The starting design is an antibody Fv, modelled against a DksA C4-type domain-containing protein from Streptomyces.

Target: MSDLSRSERIRLNEGLRDWLAYQLRQTERTLDELKREEEEDRRRREVARIEMSWKLQPARVEGAQPMLHRGNCGLYRTQLGYLDKEHVVIALEEFPELVMCEVCAPWGSLGIPRPPGQPGE

Starting design: VH: EVQLVESGGGLVQPGGSLRLSCAASGFTIYDYMMHWVRQAPGKGLEWVASIDLEEDDTYYADSVKGRFTISADTSKNTAYLQMNSLRAEDTAVYYCARTFNDYGYIGSVALEYWGQGTLVTVSS VL: DIQMTQSPSSLSASVGDRVTITCRASQDILSDVAWYQQKPGKAPKLLIYSSSTLQSGVPSRFSGSRSGTDFTLTISSLQPEDFATYYCQQDNLFTARFTFGQGTKVEIK

Predicted structure:
Amino acid sequence: MSDLSRSERIRLNEGLRDWLAYQLRQTERTLDELKREEEEDRRRREVARIEMSWKLQPARVEGAQPMLHRGNCGLYRTQLGYLDKEHVVIALEEFPELVMCEVCAPWGSLGIPRPPGQPGE
Amino acid sequence: EVQLVESGGGLVQPGGSLRLSCAASGFTIYDYMMHWVRQAPGKGLEWVASIDLEEDDTYYADSVKGRFTISADTSKNTAYLQMNSLRAEDTAVYYCARTFNDYGYIGSVALEYWGQGTLVTVSS
Amino acid sequence: DIQMTQSPSSLSASVGDRVTITCRASQDILSDVAWYQQKPGKAPKLLIYSSSTLQSGVPSRFSGSRSGTDFTLTISSLQPEDFATYYCQQDNLFTARFTFGQGTKVEIK
């Protein structure tokens, strides 16, 4: 193995540094792009999931009725989470006083007829 | 970093009033449902009240309804519990807590962030 | 209101034991439950939400399950740091009212 002069070792290490810096910049660019794409996919999946879901607005006062909305309804932002269709069916069976939002029309996405004679209709 | 700091506890006589504060940092209380939960000495947890500022909704346990009022000031990022007509059974450590906001399809209200609590003692 | 009946109210166990705590709802409920651990002088800590999902940072020896109105917290191999009081909690999605079980104290045998 040959010995390199100090000046040769400086030049070689300067070149290596420049190459590594280039590789680091390319890797950072790739990571940024992949992370952005991953976040966009996560957002897209979340939106799709919400569009295929429902949410339950609890009764605000004694004697009021809880109200069912589509997941994406703009009239109610849930902090209690979303329901899938199976849970909505259970809710309708166990709580027959459940009212449906006339603005988002959740019966449409459930595939059932519009409920007759709701309060405040 | 999410933090909740309760204050305003102390000794009060039966029939008296006290106002608790919950100063929040690391999030905006307008965006989250906030809760008060109490624990009598040597006893379990009891939910007291909840507020949803965006929906302008408040909820109360039957044991405090009509006596306690939950409120908030968004400019101070602080929730409050006004306690009136206090009784001996209201003696407890009062915690404020925030709802976990990252649930999927099936909601389950869970209280991820809790303050350290503030002691209220109601005694003659 | 929905009552959450937690059993047992206390138990004594040794390090390494399998521990099971049960909560029963008084009515069939739409929502799932959360489980909390509380040590003396400290605020409760969320362990499990949605009946079976571990909170971030919670050891895998903790697990939760649901069967109808029965909800179970299991510690597969009890550790010294697990001696605490455990609470279940449910929410009523129709009314947004919250109910805790009365607690289960886990003590060193």
């Amino acid at each position: 193995m040959s010995d390199l002069s100090r000046s040769e070792r400086i030049r070689l290490n300067e070149g290596l540094r420049d190459w590594l810096a280039y590789q680091l910049r390319q890797t950072e660019r790739t990571l940024d792009e992949l992370k952005r794409e991953e976040e966009e996919d996560r957002r897209r999946r979340e939106v799709a999931r919400i569009e295929m879901s429902w949410k339950l607005q609890p009764a605000r006062v004694e004697g009021a009725q809880p109200m069912l909305h589509r997941g994406n309804c703009g009239l109610y932002r849930t902090q209690l989470g979303y329901l899938d269709k199976e849970h909505v069916v259970i809710a309708l069976e166990e709580f027959p006083e459940l009212v449906m939002c006339e603005v988002c029309a959740p019966w449409g996405s459930l595939g059932i007829p519009r409920p007759p004679g709701q309060p405040g209709e | 970093e999410v933090q909740l700091v309760e204050s305003g506890g102390g000794l009060v006589q039966p029939g008296g009033s006290l106002r608790l504060s919950c100063a929040a940092s690391g999030f905006t209380i307008y965006d989250y449902m906030m809760h008060w939960v109490r624990q009598a000495p040597g006893k379990g947890l009891e939910w007291v009240a909840s507020i949803d500022l965006e929906e302008d909704d408040t909820y109360y346990a039957d044991s405090v309804k009509g006596r306690f009022t939950i409120s908030a000031d968004t400019s101070k990022n602080t929730a409050y519990l006004q306690m009136n007509s206090l009784r001996a059974e209201d003696t407890a450590v009062y915690y404020c807590a925030r709802t976990f906001n990252d649930y999927g399809y099936i909601g389950s209200v869970a209280l991820e962030y809790w303050g350290q609590g503030t002691l209220v003692t109601v005694s003659s | 209101d929905i009552q959450m009946t937690q059993s047992p109210s206390s138990l004594s166990a040794s390090v390494g034991d399998r521990v099971t705590i049960t909560c029963r709802a008084s009515q069939d409920i739409l929502s799932d439950v959360a489980w909390y651990q509380q040590k003396p002088g400290k605020a409760p800590k969320l362990l499990i939400y949605s009946s079976s999902t571990l909170q971030s940072g919670v050891p895998s020896r903790f697990s939760g399950s649901r069967s109808g109105t029965d909800f179970t917290l299991t510690i597969s191999s009890l550790q010294p740091e697990d001696f605490a009081t455990y609470y279940c909690q449910q929410d009523n999605l129709f009314t947004a009212r919250f109910t805790f079980g009365q607690g289960t104290k886990v003590e060193i045998k």

Numbering is sequential along each chain, following no antibody scheme. All structures and binding outcomes here are computed, and none has been measured.

The heavy-chain loops lie along target residues Tyr76 to Leu83, and heavy-chain Glu54 and Asp57 form salt bridges with target Arg77 and Arg60. Light-chain Leu30 rests against a target helix, while light-chain Phe94 sits among target Leu56, Pro66, Ala91 and Phe95. Each round mutates the incumbent, the best design so far, and only improvements carry forward.

Heavy-chain Tyr32 grazes target Gln79, heavy-chain Glu55 hydrogen-bonds to target Arg60 and Arg77, and light-chain Leu30 touches target Leu83, His87, Ile90 and Ala91. What affinity change is expected from heavy-chain Tyr32→Asn/Glu55→Leu with light-chain Leu30→Met?

A decrease. No reliable pose emerges, so blaming the loss of the glutamate is only a guess.

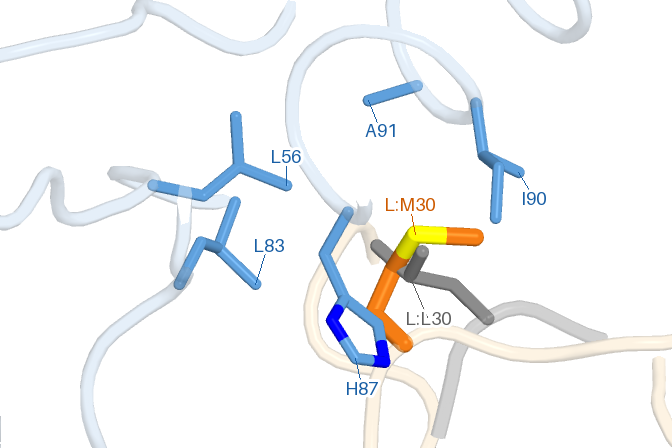
Light-chain Leu30→Met near target Leu83, His87 and Ile90, with the old side chain gray, the new one orange and target residues blue. Only one of the repeated predictions is pictured each time, with dashes for its possible hydrogen bonds; the discussion ignores those that don't recur across predictions.

Suppose heavy-chain Glu54→Arg and light-chain Leu30→Ile replace the salt-bridge partner of target Arg77 and the leucine on the helix. Is the predicted binder poorer?

No, it is better, and becomes the incumbent. Through their backbones, the arginine hydrogen-bonds to target Arg77 and the isoleucine to target His87. The isoleucine also covers target Ile90 and Ala91. The salt bridge appears dispensable, though neither mutation can take sole credit.

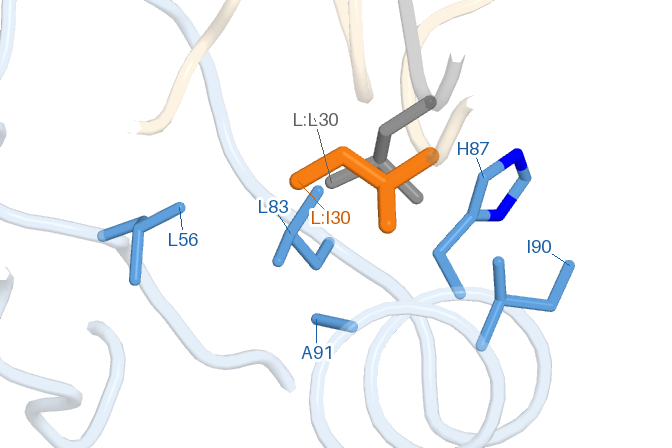
Light-chain Leu30→Ile beside target His87, Ile90 and Ala91.

Heavy-chain Thr99 brushes target Gln79, heavy-chain Gly107 shares a backbone hydrogen bond with target Tyr82, and heavy-chain Val109 touches target Leu80. Light-chain Ser31 has no lasting contact. What is the predicted effect of heavy-chain Thr99→Leu/Gly107→Pro/Val109→Pro with light-chain Ser31→Lys?

Positive, and all four are kept. The leucine packs against target Gln79, while heavy-chain Pro109 touches target Leu80 and the lysine bonds to that residue's backbone. The glycine's hydrogen bond is lost, but the prolines may compensate by stiffening the loop.

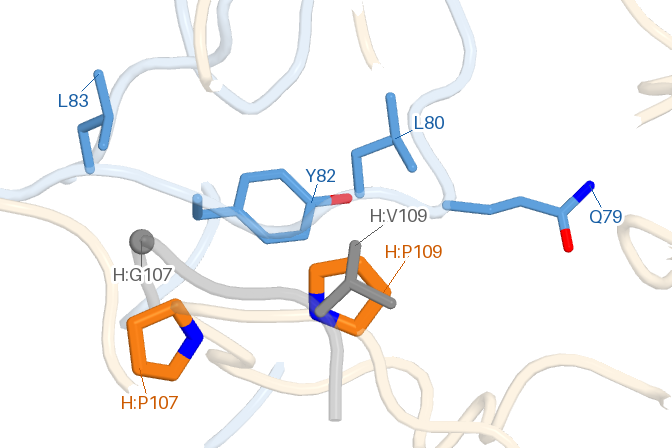
Heavy-chain Gly107→Pro/Val109→Pro near target Gln79, Leu80 and Tyr82.

Heavy-chain Leu99 now meets target Gln79, and light-chain Leu93 and Ala96 meet target Leu56 and Pro58. Would heavy-chain Leu99→Phe with light-chain Leu93→Met/Ala96→Thr strengthen modelled binding?

No, it weakens sharply. Crowding is conceivable, but there is no trustworthy pose to show it.

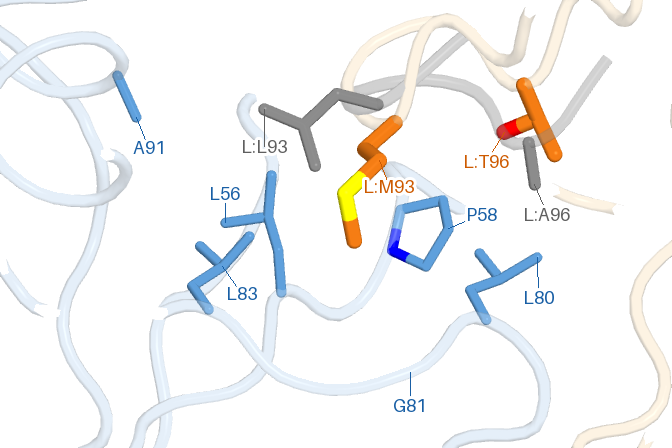
Light-chain Leu93→Met/Ala96→Thr near target Leu56, Pro58 and Leu80.

Heavy-chain Tyr32→Arg/Pro109→Ile alters a glancing contact with target Gln79 and a packing contact with target Leu80. Is the prediction stronger, weaker or unchanged?

Weaker. Both contacts persist, but heavy-chain Met33 loses its packing against the same residues. Despite gains elsewhere, the loops may sit less well.

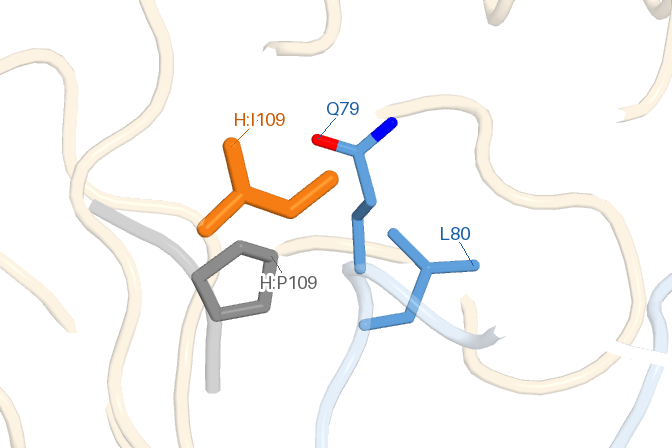
Heavy-chain Pro109→Ile beside target Gln79 and Leu80.

Heavy-chain Tyr103 skims target Glu46, and light-chain Lys31 bonds to the backbone of target Leu80. Which is predicted to bind more tightly, the incumbent or heavy-chain Tyr103→Lys with light-chain Lys31→Ser?

Neither, so the incumbent stays. The new lysine forms a salt bridge with target Glu46 and a backbone hydrogen bond to target Arg49, while the serine holds nothing. Gains and losses may cancel.

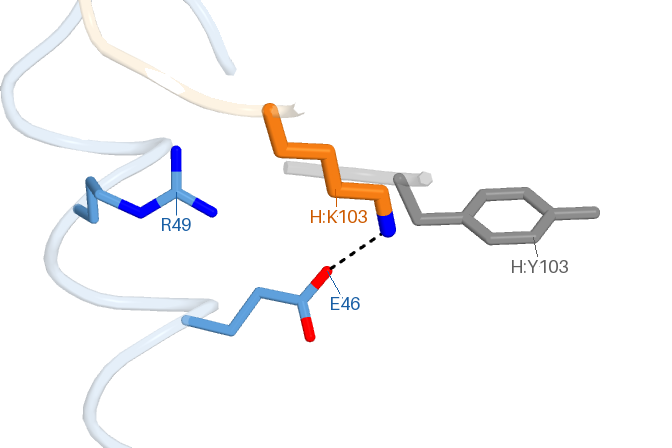
Heavy-chain Tyr103→Lys near target Glu46 and Arg49, with the old binder laid onto the new pose.

Heavy-chain Ile106 grazes target Leu80 to Tyr82, light-chain Asp91 grazes target Leu80, and light-chain Val33 has no stable contact. What affinity change is expected from heavy-chain Ile106→Thr with light-chain Val33→Leu/Asp91→Val?

An increase, giving a new incumbent. The threonine hydrogen-bonds to target Glu46, and light-chain Leu93 gains target Leu80. Neither new light-chain residue holds the target, although removing a charge near hydrophobic surface may help.

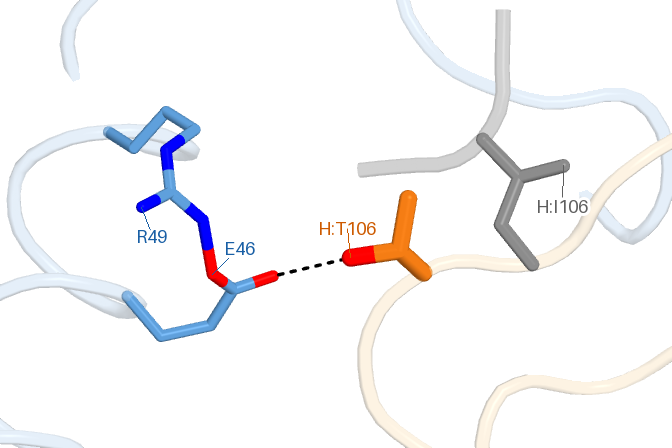
Heavy-chain Ile106→Thr near target Glu46 and Arg49, with the old binder laid onto the new pose.

Heavy-chain Arg54 and Asp57 engage target Arg77, Gln79 and Arg60, while light-chain Leu93 and Ala96 cover target Leu56, Leu80 and Pro58. With heavy-chain Arg54→Ile/Asp57→Tyr and light-chain Leu93→Ile/Ala96→Arg, is the predicted binder poorer?

Yes, much poorer. The tyrosine and new arginine add hydrogen bonds, but the salt bridge to target Arg60 goes, light-chain Ile93 hardly reaches the target, and light-chain Phe94 loses target Ala59 and Pro66. Disturbing that light-chain loop plausibly outweighs the additions.

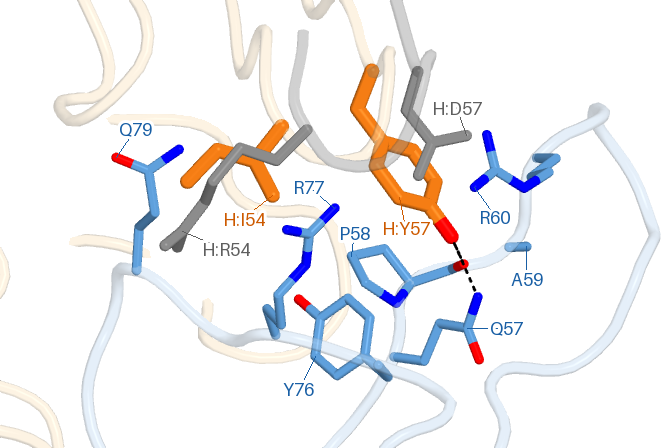
Heavy-chain Arg54→Ile/Asp57→Tyr near target Gln57, Pro58, Arg60 and Arg77.

Heavy-chain Met33 holds target Gln79, and light-chain Leu93 lies against target Leu56 and Leu80. What is the computed effect of heavy-chain Met33→Tyr with light-chain Leu93→Trp?

Negative, and strongly so. Both rings touch more of the target, yet heavy-chain Arg54 and Glu55 lose their polar bonds to target Arg77. The extra bulk may shift the binder.

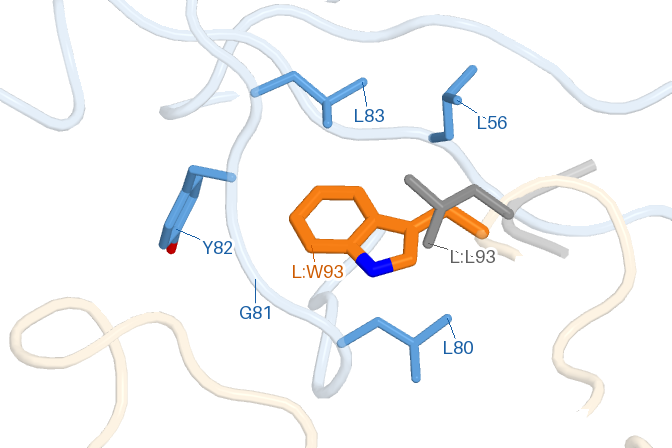
Light-chain Leu93→Trp among target Leu56, Leu80, Gly81 and Leu83.

Light-chain Ala96 and Phe98 touch target Pro58 and Leu80, while light-chain Arg97 has no steady partner. Would light-chain Ala96→Val/Arg97→Ala/Phe98→Ile strengthen predicted binding?

No, it weakens greatly. The valine adds contact with target Leu80, the isoleucine loses it, and the alanine holds nothing. The original residues may support the loop's shape.

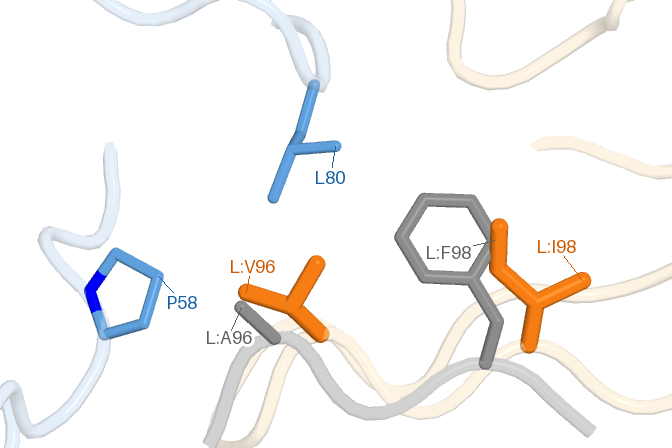
Light-chain Ala96→Val/Phe98→Ile near target Pro58 and Leu80.

Heavy-chain Asp57 and Tyr59 contact target Arg60 and Pro58. Light-chain Phe94 fills its hydrophobic pocket and shares a backbone bond with target Ala59. Is heavy-chain Asp57→Ser/Tyr59→Leu with light-chain Phe94→Tyr modelled as stronger, weaker or unchanged?

Far weaker. Both heavy-chain positions let go. The new tyrosine bonds to the backbone of target Ala91 but loses target Ala59 and Leu56, suggesting that accommodating its hydroxyl displaces the ring.

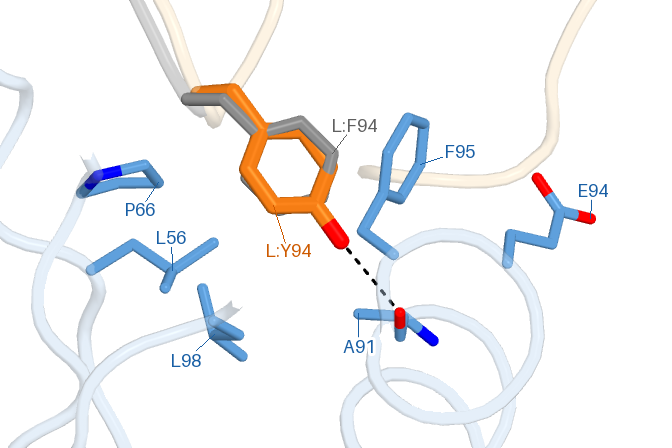
Light-chain Phe94→Tyr among target Leu56, Pro66, Ala91 and Phe95.

Heavy-chain Tyr105 rests on target Arg42 and Glu46, and heavy-chain Pro107 on target Thr78 and Gln79. Which is expected to bind more tightly, heavy-chain Tyr105→Glu/Pro107→Gln with light-chain Ala96→Val, beside target Pro58, or the incumbent?

The incumbent. The glutamate pairs with target Arg49 and the valine reaches target Leu80, but the glutamine makes only faint contacts. The salt bridge apparently cannot repay the lost packing.

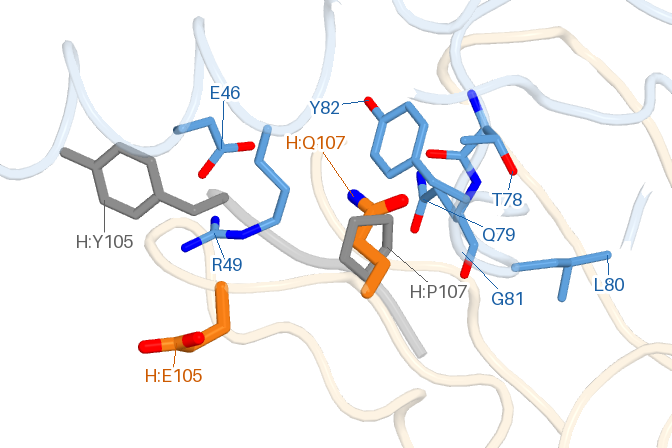
Heavy-chain Tyr105→Glu/Pro107→Gln near target Glu46, Arg49, Thr78 and Gln79.

Heavy-chain Tyr32, Asp52 and Leu99 respectively graze, hydrogen-bond to and pack against target Gln79, and light-chain Phe94 occupies its pocket. What is the predicted effect of heavy-chain Tyr32→His/Asp52→Gly/Leu99→Pro with light-chain Phe94→Leu?

Strongly negative. The histidine still grazes target Gln79, but the glycine and proline release it, and the light-chain leucine misses target Leu56, Ala91 and Leu98. Both patches probably suffer.

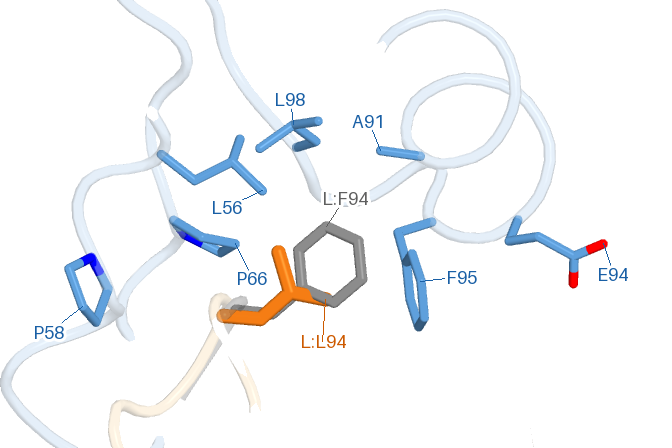
Light-chain Phe94→Leu among target Leu56, Pro66, Phe95 and Leu98.

Heavy-chain Arg54, Asp57 and Leu99 contact target Arg77, Arg60 and Gln79. Would heavy-chain Arg54→Thr/Asp57→Tyr/Leu99→Thr strengthen computed binding?

No, it stays about the same, and the incumbent remains. Packing against both target arginines survives, although salt bridges to them go and heavy-chain Thr99 only brushes target Gln79. Those charge pairs seem inessential.

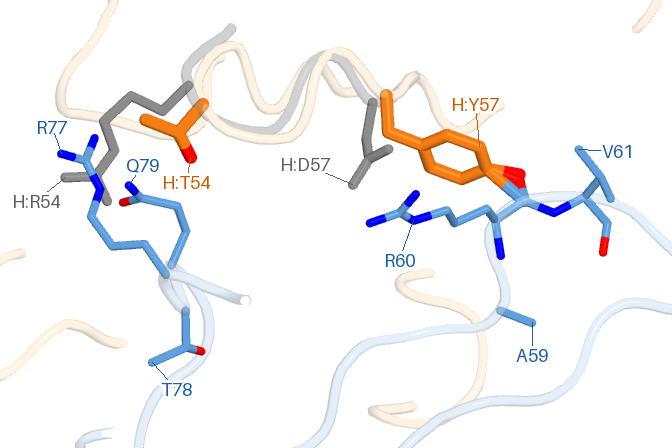
Heavy-chain Arg54→Thr/Asp57→Tyr near target Arg60, Arg77 and Gln79.

Heavy-chain Glu55 grips target Arg60, Tyr76 and Arg77, while heavy-chain Tyr59, Tyr105 and Pro107 pack around target Pro58, Glu46 and Gln79. Is heavy-chain Glu55→Val/Tyr59→Glu/Tyr105→Asn/Pro107→Ser predicted to be stronger, weaker or unchanged?

Much weaker. All four replacements merely skim the target. Valine cannot reproduce the glutamate's side-chain hydrogen bonding, though lost ring packing may matter as much.

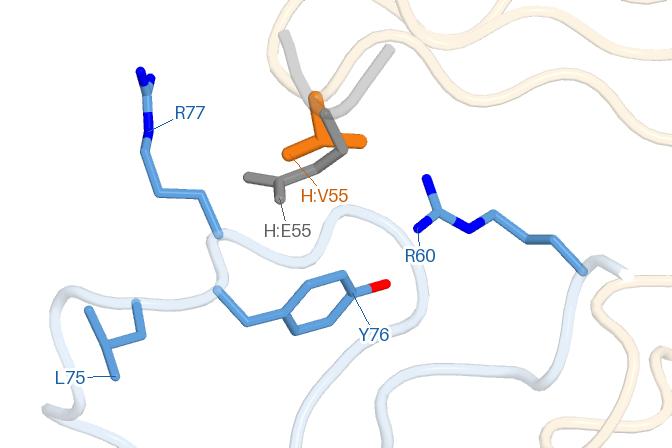
Heavy-chain Glu55→Val near target Arg60, Tyr76 and Arg77.

Heavy-chain Leu111→Phe with light-chain Ser51→Thr/Thr53→Arg changes residues that have no steady target contact. Which is predicted to bind more tightly, this variant or the incumbent?

The variant, which takes over. The new residues also stay off the target. Heavy-chain Asp31 gains a hydrogen bond to target Gln79 as heavy-chain Asp52 loses one, so the contacts do not explain the improvement.

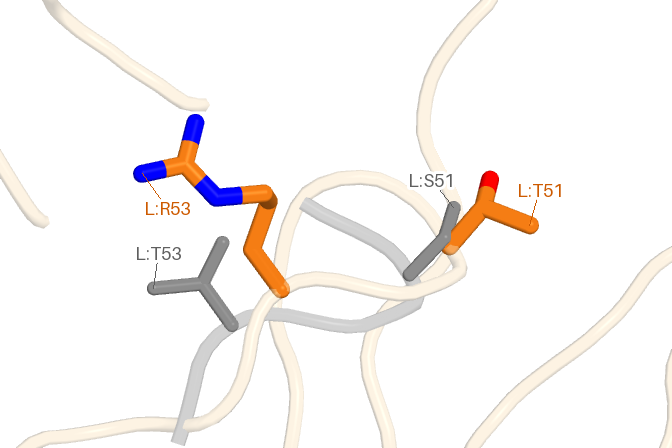
Light-chain Ser51→Thr/Thr53→Arg, with no target residue close enough to draw.

This last incumbent is the best overall, with a confidently modelled interface and far better predicted binding than the start. It carries heavy-chain Glu54→Arg/Thr99→Leu/Ile106→Thr/Gly107→Pro/Val109→Pro/Leu111→Phe and light-chain Leu30→Ile/Ser31→Lys/Val33→Leu/Ser51→Thr/Thr53→Arg/Asp91→Val.

Final design: VH: EVQLVESGGGLVQPGGSLRLSCAASGFTIYDYMMHWVRQAPGKGLEWVASIDLREDDTYYADSVKGRFTISADTSKNTAYLQMNSLRAEDTAVYYCARLFNDYGYTPSPAFEYWGQGTLVTVSS VL: DIQMTQSPSSLSASVGDRVTITCRASQDIIKDLAWYQQKPGKAPKLLIYSTSRLQSGVPSRFSGSRSGTDFTLTISSLQPEDFATYYCQQVNLFTARFTFGQGTKVEIK

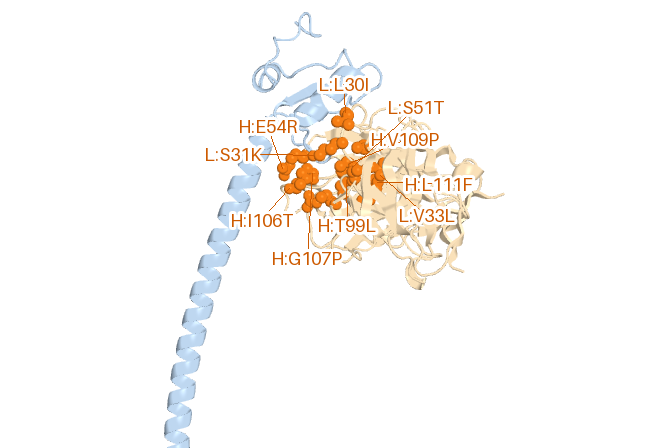
The final complex, with the target pale blue, the binder pale orange and side chains that differ from the start as orange spheres.

Because mutations always come in groups, single-position preferences are inferences. On the light chain, the predictions favor well-fitted hydrophobic residues: Phe94 in the pocket of target Leu56, Pro66, Ala91, Phe95 and Leu98, Leu93 against target Leu80, a small Ala96 against target Pro58, and Ile30 on the helix.

On the heavy chain, they favor Glu55 bonding to the backbone of target Arg77, Met33 on target Gln79, Tyr59 and Tyr105 for aromatic packing, and Pro107 and Pro109 along target Thr78 to Tyr82. Heavy-chain positions 54 and 57 seem more tolerant.

The predictions disfavor replacing heavy-chain Glu55, reshaping light-chain positions 93 to 98, and adding bulk or salt bridges at the expense of existing packing and backbone hydrogen bonds.